# Mutating an antibody Fv against a carboxymuconolactone decarboxylase family protein

The target is a bacterial carboxymuconolactone decarboxylase family protein: MNLFDTLAVHKRLFWSWLPFSGMLLGGGRIPRQDTEMIILRVAYLCECEYELQHHTRIARRFRLDDVWQQKICSYPDYSGLTHRQEALLQAVDEMVLSRTISDDTWAELAVYLDKKQCVEFAMLVSQYEALATTIATLRIQTDFA

The starting Fv, numbered sequentially along each of its VH and VL chains: VH: EVQLQESGPSLVKPSQTLSLTCSVTGDSSSSPALSWIRKFPGNKLEYMGYIIYKDYTQYHPSLKSRISITRDTSKNQYYLQLNSVTTEDTATYYCASYSGDVWGAGTTVTVSS VL: DIVLTQSPATLSVTPGDSVSLSCRASQSVFMFLHWYQQKSHESPRLLIKYASTRESGIPSRFSGSGSGTDFTLSINSVETEDFGMYFCQQQSFRSSTFGGGTKLEIK

This is the structural model for those sequences.
Amino acid sequence: MNLFDTLAVHKRLFWSWLPFSGMLLGGGRIPRQDTEMIILRVAYLCECEYELQHHTRIARRFRLDDVWQQKICSYPDYSGLTHRQEALLQAVDEMVLSRTISDDTWAELAVYLDKKQCVEFAMLVSQYEALATTIATLRIQTDFA
Amino acid sequence: EVQLQESGPSLVKPSQTLSLTCSVTGDSSSSPALSWIRKFPGNKLEYMGYIIYKDYTQYHPSLKSRISITRDTSKNQYYLQLNSVTTEDTATYYCASYSGDVWGAGTTVTVSS
Amino acid sequence: DIVLTQSPATLSVTPGDSVSLSCRASQSVFMFLHWYQQKSHESPRLLIKYASTRESGIPSRFSGSGSGTDFTLSINSVETEDFGMYFCQQQSFRSSTFGGGTKLEIK
Repeated sequence: MNLFDTLAVHKRLFWSWLPFSGMLLGGGRIPRQDTEMIILRVAYLCECEYELQHHTRIARRFRLDDVWQQKICSYPDYSGLTHRQEALLQAVDEMVLSRTISDDTWAELAVYLDKKQCVEFAMLVSQYEALATTIATLRIQTDFA
Repeated sequence: EVQLQESGPSLVKPSQTLSLTCSVTGDSSSSPALSWIRKFPGNKLEYMGYIIYKDYTQYHPSLKSRISITRDTSKNQYYLQLNSVTTEDTATYYCASYSGDVWGAGTTVTVSS
Repeated sequence: DIVLTQSPATLSVTPGDSVSLSCRASQSVFMFLHWYQQKSHESPRLLIKYASTRESGIPSRFSGSGSGTDFTLSINSVETEDFGMYFCQQQSFRSSTFGGGTKLEIK
């Protein structure tokens, strides 16, 4: 993966980053389908083709088909989303576009996420936004044609 | 089930304001995002902009100084206003769902003295 | 600003022929490319969304492929009802543009 090869140029940072990244992806309390939805939405809003390529492929392994993925990649259209999905994605959209969330969006998020999950959610969105910036800045090329 | 219909004048004089209405009918009361698109003579399409349910709008950069897209949720209507028109604004105007799966029939507007 | 270049500008074919229409983007649009048909005196009709997903009700002879910058609309065994204009559209919440169109006409 071009991402890992590039970050590994700084070995100490890479080995600190990798366990943290792995915990957000597979070790957290947020269900994996929701984690993949959040990541894909951030990649869409940040126009990060690198993460779009990887997470559309990962989503299929979790039985999240093209129709599901198209719904996630349709901001500002919320059609066809469940109430849970809409609450989570509205929070993602506000975080990425406005750098915080409104009180109303927070209230809806808290219906679906407990305290630990809310912390995890904020860290996940922020991490993948920062990753998109890192990928663009370092001109990390996509891994697939 | 969702249906869109444009209405407004067919003739507008240069320097005036073009005002069009898109009426939404059908089963769904939750119309998400609505777009305005126009087709020039010569079969060229231009995406003009969209509005979403919280009145956030996005406009084509070349129109930004003279376009306004608004709505009235109580009437299930969306509005296009284009200020200071010229003959180059002569086109067929469409409203459409943001996804592009539903379009109005279009209304032809001629800008002429 | 993303420019979509469609080619050819005009494609003359006989019913029964199979054809491919090209759309090239000035920068990557990933899979966020859609195809429309517009016949004379009609509104545009969505055919293919997200590069390759056929819209409900669209005949299976229409298919789309590509990603990034190069996209193709294929029509297997053109029927007389298929003649008209074909447009590609790139769309994101930040911007949307249409290609210049390809006219599909009878030879």

All structures and binding effects here are computed, not measured.

## VH p.Pro32Gly + VL p.Ser28Arg + VL p.Met31Ile

VL Ser28 in CDR-L1 hydrogen-bonds to target Glu49, while VH Pro32 and VL Met31 make no lasting contact. Is this design likely to gain or lose affinity?

It is predicted to gain, and becomes the best design so far. VL Arg28 lies against target Glu49 and forms a salt bridge, VH Gly32 grazes target Asp77 and Ser79, and VL Ile31 stays out of contact. Charge pairing is a plausible cause, though the three mutations are not tested separately.

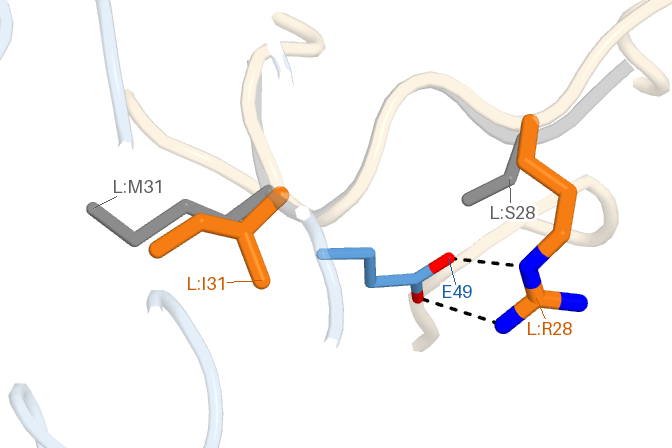
VL p.Ser28Arg + VL p.Met31Ile with target Glu49, showing old side chains in gray, new ones in orange and target residues in blue. Here and below, any dashes link polar atoms that lie close in one sampled model; only those that persist from model to model count as bonds in the text.

## VH p.Tyr53Val + VL p.Phe30Gly

VH Tyr53 in CDR-H2 hydrogen-bonds to target Gln90. VL Phe30 in CDR-L1 covers a helical target patch of Glu49, Leu52, Gln53 and Thr56. Gain, loss or no change?

A large predicted loss, so neither mutation is kept. No reliable bound structure emerges. Glycine presumably leaves the helical patch bare, and valine has no hydroxyl for hydrogen bonding.

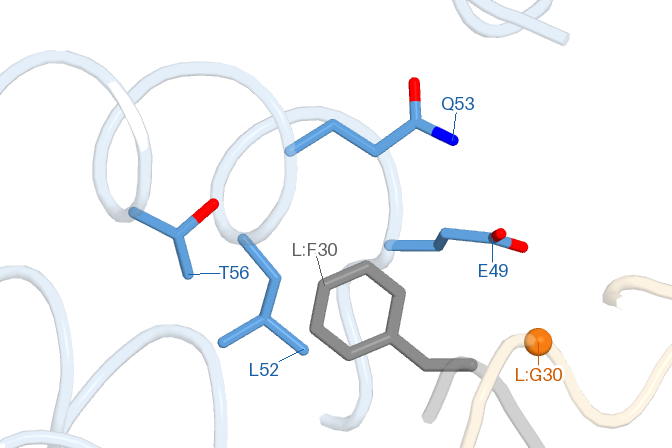
VL p.Phe30Gly with target Glu49, Leu52, Gln53 and Thr56.

## VH p.Leu34Trp + VL p.Ser92Lys

VH Leu34 in CDR-H1 has no stable contact, and VL Ser92 in CDR-L3 only brushes target Tyr44 and Glu47. Would binding suffer with these mutations?

No, predicted binding improves, and both are carried forward. VL Lys92 rests against target Glu47, where a positive charge may be welcome. VH Trp34 makes no lasting contact but could act indirectly.

Elsewhere, VH Ile52 and VH Tyr53 now meet target Tyr75, and VH Lys54 forms a salt bridge with target Glu94. VH Tyr50 and VH Tyr98 release target Pro76, and VL Arg94 loses its salt bridge to target Glu47.

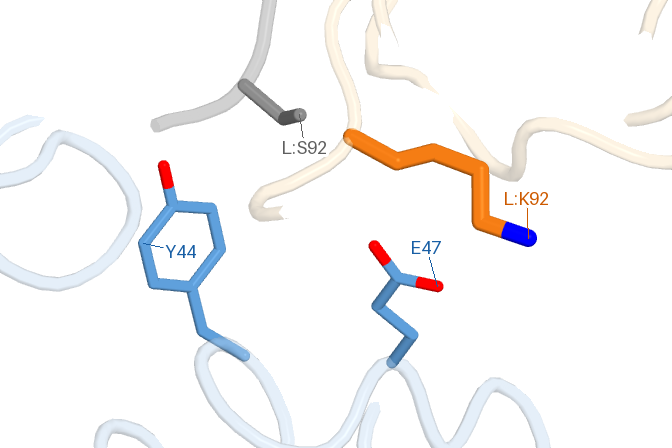
VL p.Ser92Lys with target Tyr44 and Glu47.

## VH p.Tyr53Ser + VL p.Arg28Asn + VL p.Phe93Trp

VH Tyr53 leans on target Tyr75, and VL Arg28 pairs with target Glu49. VL Phe93 in CDR-L3 nestles among target Tyr44, Leu45, Tyr75 and Leu97. Can this variant out-bind the best design so far?

No, it is predicted to fall far short and is discarded. Its placement on the target is uncertain. Lost packing, a lost charge pair or an oversized ring in the hydrophobic cluster could each be responsible.

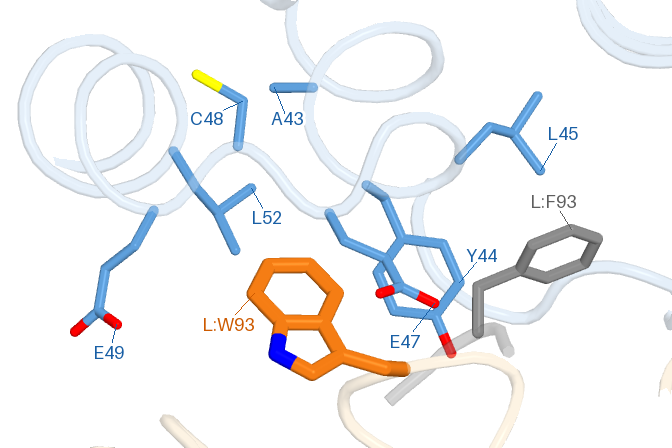
VL p.Phe93Trp with target residues including Tyr44, Leu45 and Glu47.

## VL p.Phe30Lys + VL p.Tyr50Arg + VL p.Arg94Lys

VL Phe30 covers the helical patch, and VL Tyr50 in CDR-L2 hydrogen-bonds to the target backbone at Gln70 and Cys73. VL Arg94 lies against target Glu47, bonding to it through its own backbone. Does this design bind better?

No, it is predicted to bind far worse and is dropped. No dependable complex is modelled, but flexible, charged side chains are probably poor substitutes for the two aromatic rings.

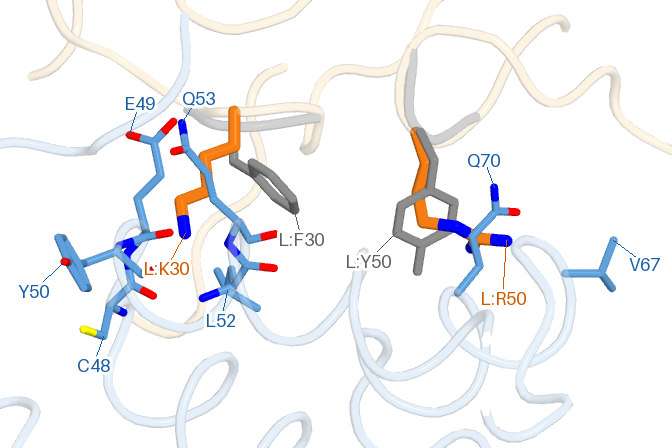
VL p.Phe30Lys + VL p.Tyr50Arg overlaid on the earlier design's pose, with target residues including Glu49, Leu52, Gln53 and Gln70.

## VH p.Ala33Val + VH p.Tyr98Asn + VL p.Tyr50Phe

VH Ala33 skims target Tyr75, VH Tyr98 in CDR-H3 hydrogen-bonds to target Tyr44, and VL Tyr50 bonds to the target backbone. Is affinity likely to rise or fall?

It is predicted to fall, so the best design so far stands. VL Phe50 still touches target Gln70 but forms no hydrogen bonds, and VH Asn98 only grazes target Tyr75. VH Val33 reaches target Pro76, while CDR-H2 loses some packing against target Tyr75 and Leu97. Removing two bonding hydroxyls likely outweighs the new contacts.

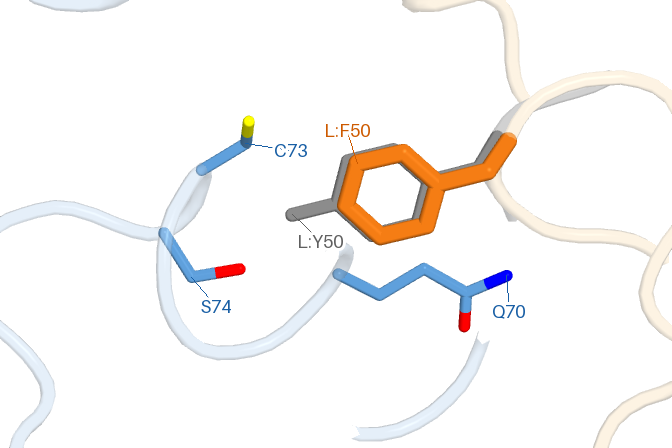
VL p.Tyr50Phe with target Gln70, Cys73 and Ser74.

## VH p.Tyr53Ile + VL p.Tyr50Thr

VH Tyr53 contacts target Tyr75, and VL Tyr50 bridges the backbone of target Gln70 and Cys73. Do smaller, branched side chains bring gain, loss or no change?

A large computed loss, and neither is retained. VH Ile53 still meets target Tyr75. VL Thr50 touches and hydrogen-bonds to target Gln70, but both bonds to the backbone disappear, suggesting that its hydroxyl lacks the reach.

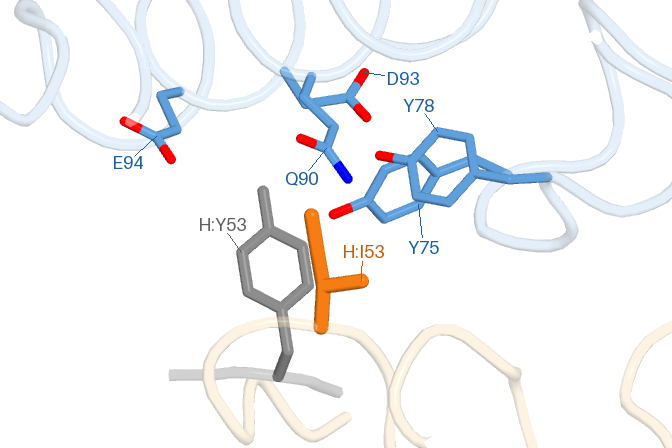
VH p.Tyr53Ile with target Tyr75, Tyr78, Gln90, Asp93 and Glu94.

## VL p.Phe30Trp + VL p.Arg94Lys

VL Phe30 sits on the helical patch, and VL Arg94 holds target Glu47. If both are swapped for chemically similar residues, does binding suffer?

Yes, predicted binding suffers greatly, and the pair is rejected. VL Trp30 covers the same patch, but VL Lys94 scarcely reaches target Glu47. VH Tyr53 leaves target Tyr75, and VH Tyr98 trades its bond to target Tyr44 for contact with target Pro76. Either mutation may shift how the Fv sits.

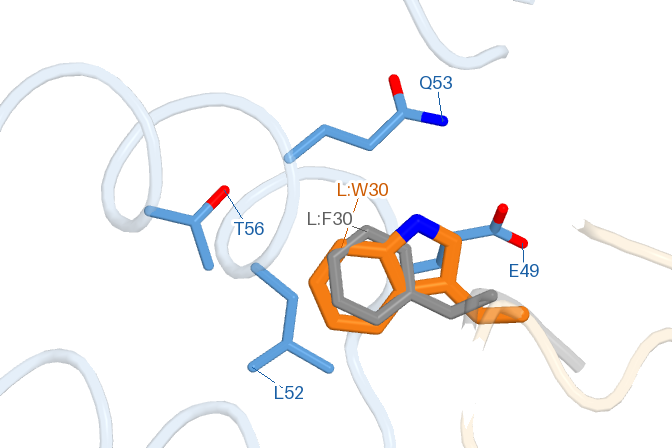
VL p.Phe30Trp with target Glu49, Leu52, Gln53 and Thr56.

## VH p.Ser31Val + VH p.Ala33Gly + VL p.Lys92Ser

In CDR-H1, VH Ser31 and VH Ala33 lightly touch target Pro76 and Tyr75, respectively. VL Lys92 lies along target Glu47. Can this variant out-bind the best design so far?

No, it falls far short in the prediction and is set aside. Both VH positions lose contact, VL Ser92 merely brushes target Glu47, and VH contacts with target Tyr44, Tyr75 and Leu97 are lost elsewhere. This fits a useful role for VL Lys92 without isolating it.

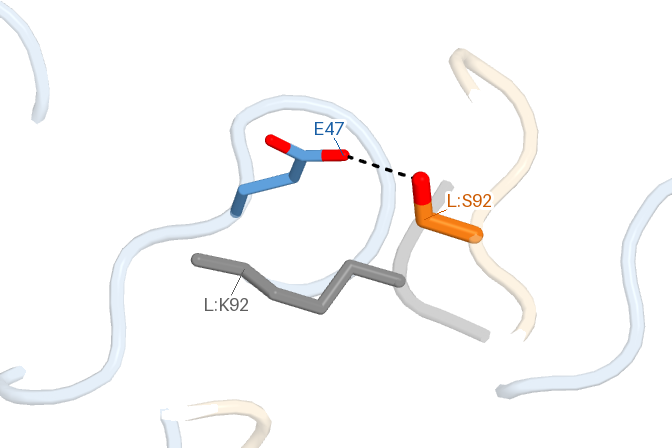
VL p.Lys92Ser with target Glu47.

## VH p.Ile52Phe + VL p.Phe32Trp

VH Ile52 presses against target Tyr75, and VL Phe32 in CDR-L1 fits among target Tyr44, Leu52 and Cys73. Does the Fv bind better with larger side chains here?

No, modelled binding is far worse, and neither is kept. There is no trustworthy complex to inspect, but crowding at either site is plausible.

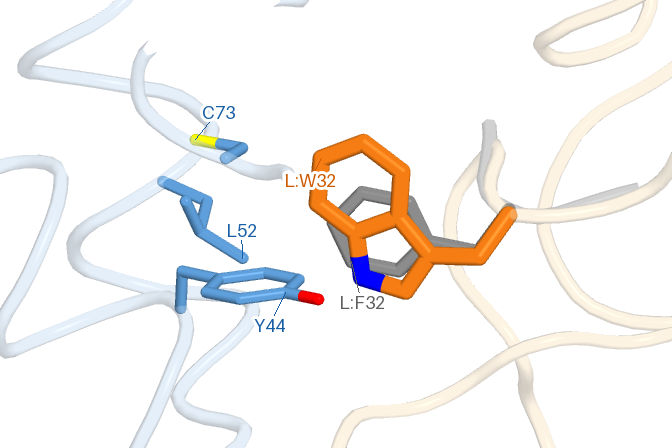
VL p.Phe32Trp with target Tyr44, Leu52 and Cys73.

## VH p.Ser99Thr + VL p.Gln91His

Neither VH Ser99 in CDR-H3 nor VL Gln91 in CDR-L3 consistently touches the target. Is this design likely to gain or lose affinity?

It is expected to gain, and becomes the best design so far. VH Thr99 grazes target Ser74 and Tyr75, while VL His91 makes no stable contact. These contacts do not explain the gain, which might come from subtle loop reshaping.

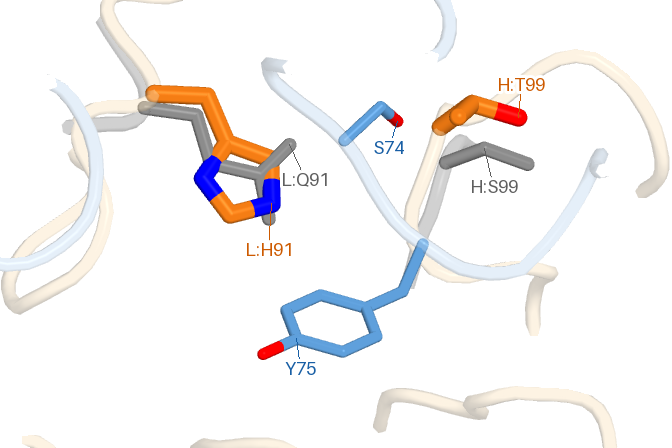
VH p.Ser99Thr + VL p.Gln91His with target Ser74 and Tyr75.

## VL p.Phe32Leu + VL p.Tyr50Arg

VL Phe32 contacts target Tyr44, Leu52 and Cys73. VL Tyr50 now hydrogen-bonds to target Ser74 as well as the backbone of target Gln70 and Cys73. Gain, loss or no change?

A large predicted loss, so both are dropped. VL Leu32 retains only target Tyr44, and VL Arg50 bonds only to target Gln70. VH contacts also rearrange. Both replacements seem unable to span what the rings cover.

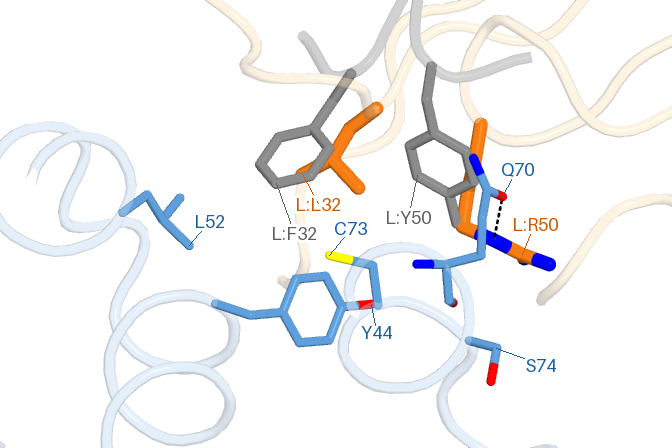
VL p.Phe32Leu + VL p.Tyr50Arg with target Tyr44, Leu52, Gln70, Cys73 and Ser74.

## VH p.Tyr56Ser + VL p.Phe30Tyr + VL p.Tyr50Leu

VH Tyr56 in CDR-H2 rests on target Leu97, VL Phe30 covers the helical patch, and VL Tyr50 bonds to target Gln70, Cys73 and Ser74. Would binding suffer with these mutations?

Yes, predicted binding suffers severely, and none is retained. No convincing bound arrangement is found. Serine offers little packing surface and leucine no hydroxyl, so the added hydroxyl of VL Tyr30 need not be the cause.

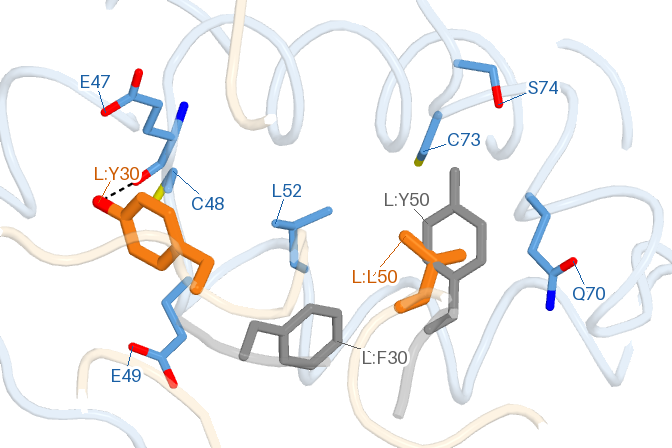
VL p.Phe30Tyr + VL p.Tyr50Leu with target residues including Glu49, Leu52, Gln70, Cys73 and Ser74.

## VH p.Lys54Tyr + VL p.Tyr50Leu + VL p.Arg94Lys

VH Lys54 now only skims target Glu94 and Ser102. VL Tyr50 bonds to target Gln70, Cys73 and Ser74, and VL Arg94 holds target Glu47. Does this design bind better?

No, computed binding is far worse, and it is discarded. VH Tyr54 settles against target Glu94, and VL Lys94 preserves the contacts with target Glu47. However, VL Leu50 touches target Gln70 without hydrogen bonding, and VH Tyr53 lets go of target Asp93. The missing hydrogen bonds are a likely cause.

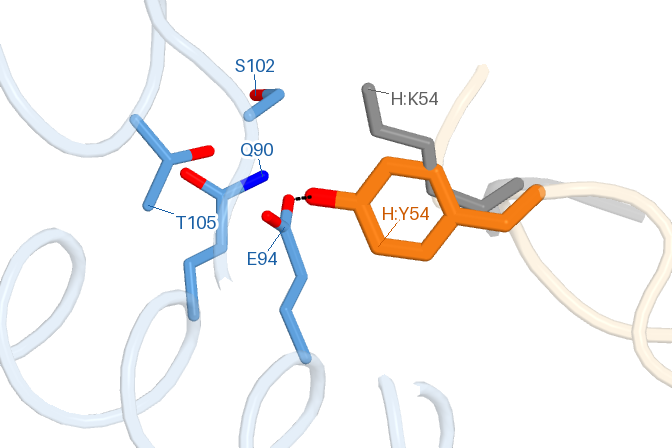
VH p.Lys54Tyr with target Gln90, Glu94, Ser102 and Thr105.

## The best design overall

The best design carries VH p.Pro32Gly + VH p.Leu34Trp + VH p.Ser99Thr + VL p.Ser28Arg + VL p.Met31Ile + VL p.Gln91His + VL p.Ser92Lys. It is predicted to bind far better than the start, with a confidently modelled interface.

Its sequence: VH: EVQLQESGPSLVKPSQTLSLTCSVTGDSSSSGAWSWIRKFPGNKLEYMGYIIYKDYTQYHPSLKSRISITRDTSKNQYYLQLNSVTTEDTATYYCASYTGDVWGAGTTVTVSS VL: DIVLTQSPATLSVTPGDSVSLSCRASQRVFIFLHWYQQKSHESPRLLIKYASTRESGIPSRFSGSGSGTDFTLSINSVETEDFGMYFCQQHKFRSSTFGGGTKLEIK

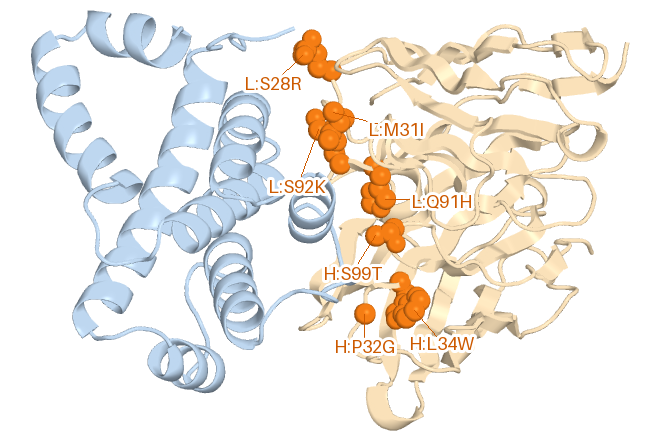
The final complex, with the target pale blue, the Fv pale orange and side chains that differ from the start as orange spheres.

## What this target wants

Because the mutations come in groups, preferences at single positions are inferences. The predictions favor phenylalanine at VL 30, 32 and 93, covering the target surface around Tyr44, Leu45 and Leu52. They favor tyrosine at VL 50, long enough to hydrogen-bond to target Gln70, Cys73 and Ser74. Positive side chains, as in VL Arg28, VL Lys92 and VL Arg94, suit target Glu47 and Glu49.

On VH, they favor keeping Ala33, Ile52, Tyr53 and Tyr98 around target Tyr75, with those tyrosines also bonding to target Asp93 and Tyr44, and keeping VH Tyr56 against target Leu97.

The predictions disfavor shrinking, enlarging or charging the central VL aromatics, or removing hydroxyls that form hydrogen bonds. Every predicted gain leaves those residues intact and changes positions that make few contacts or none.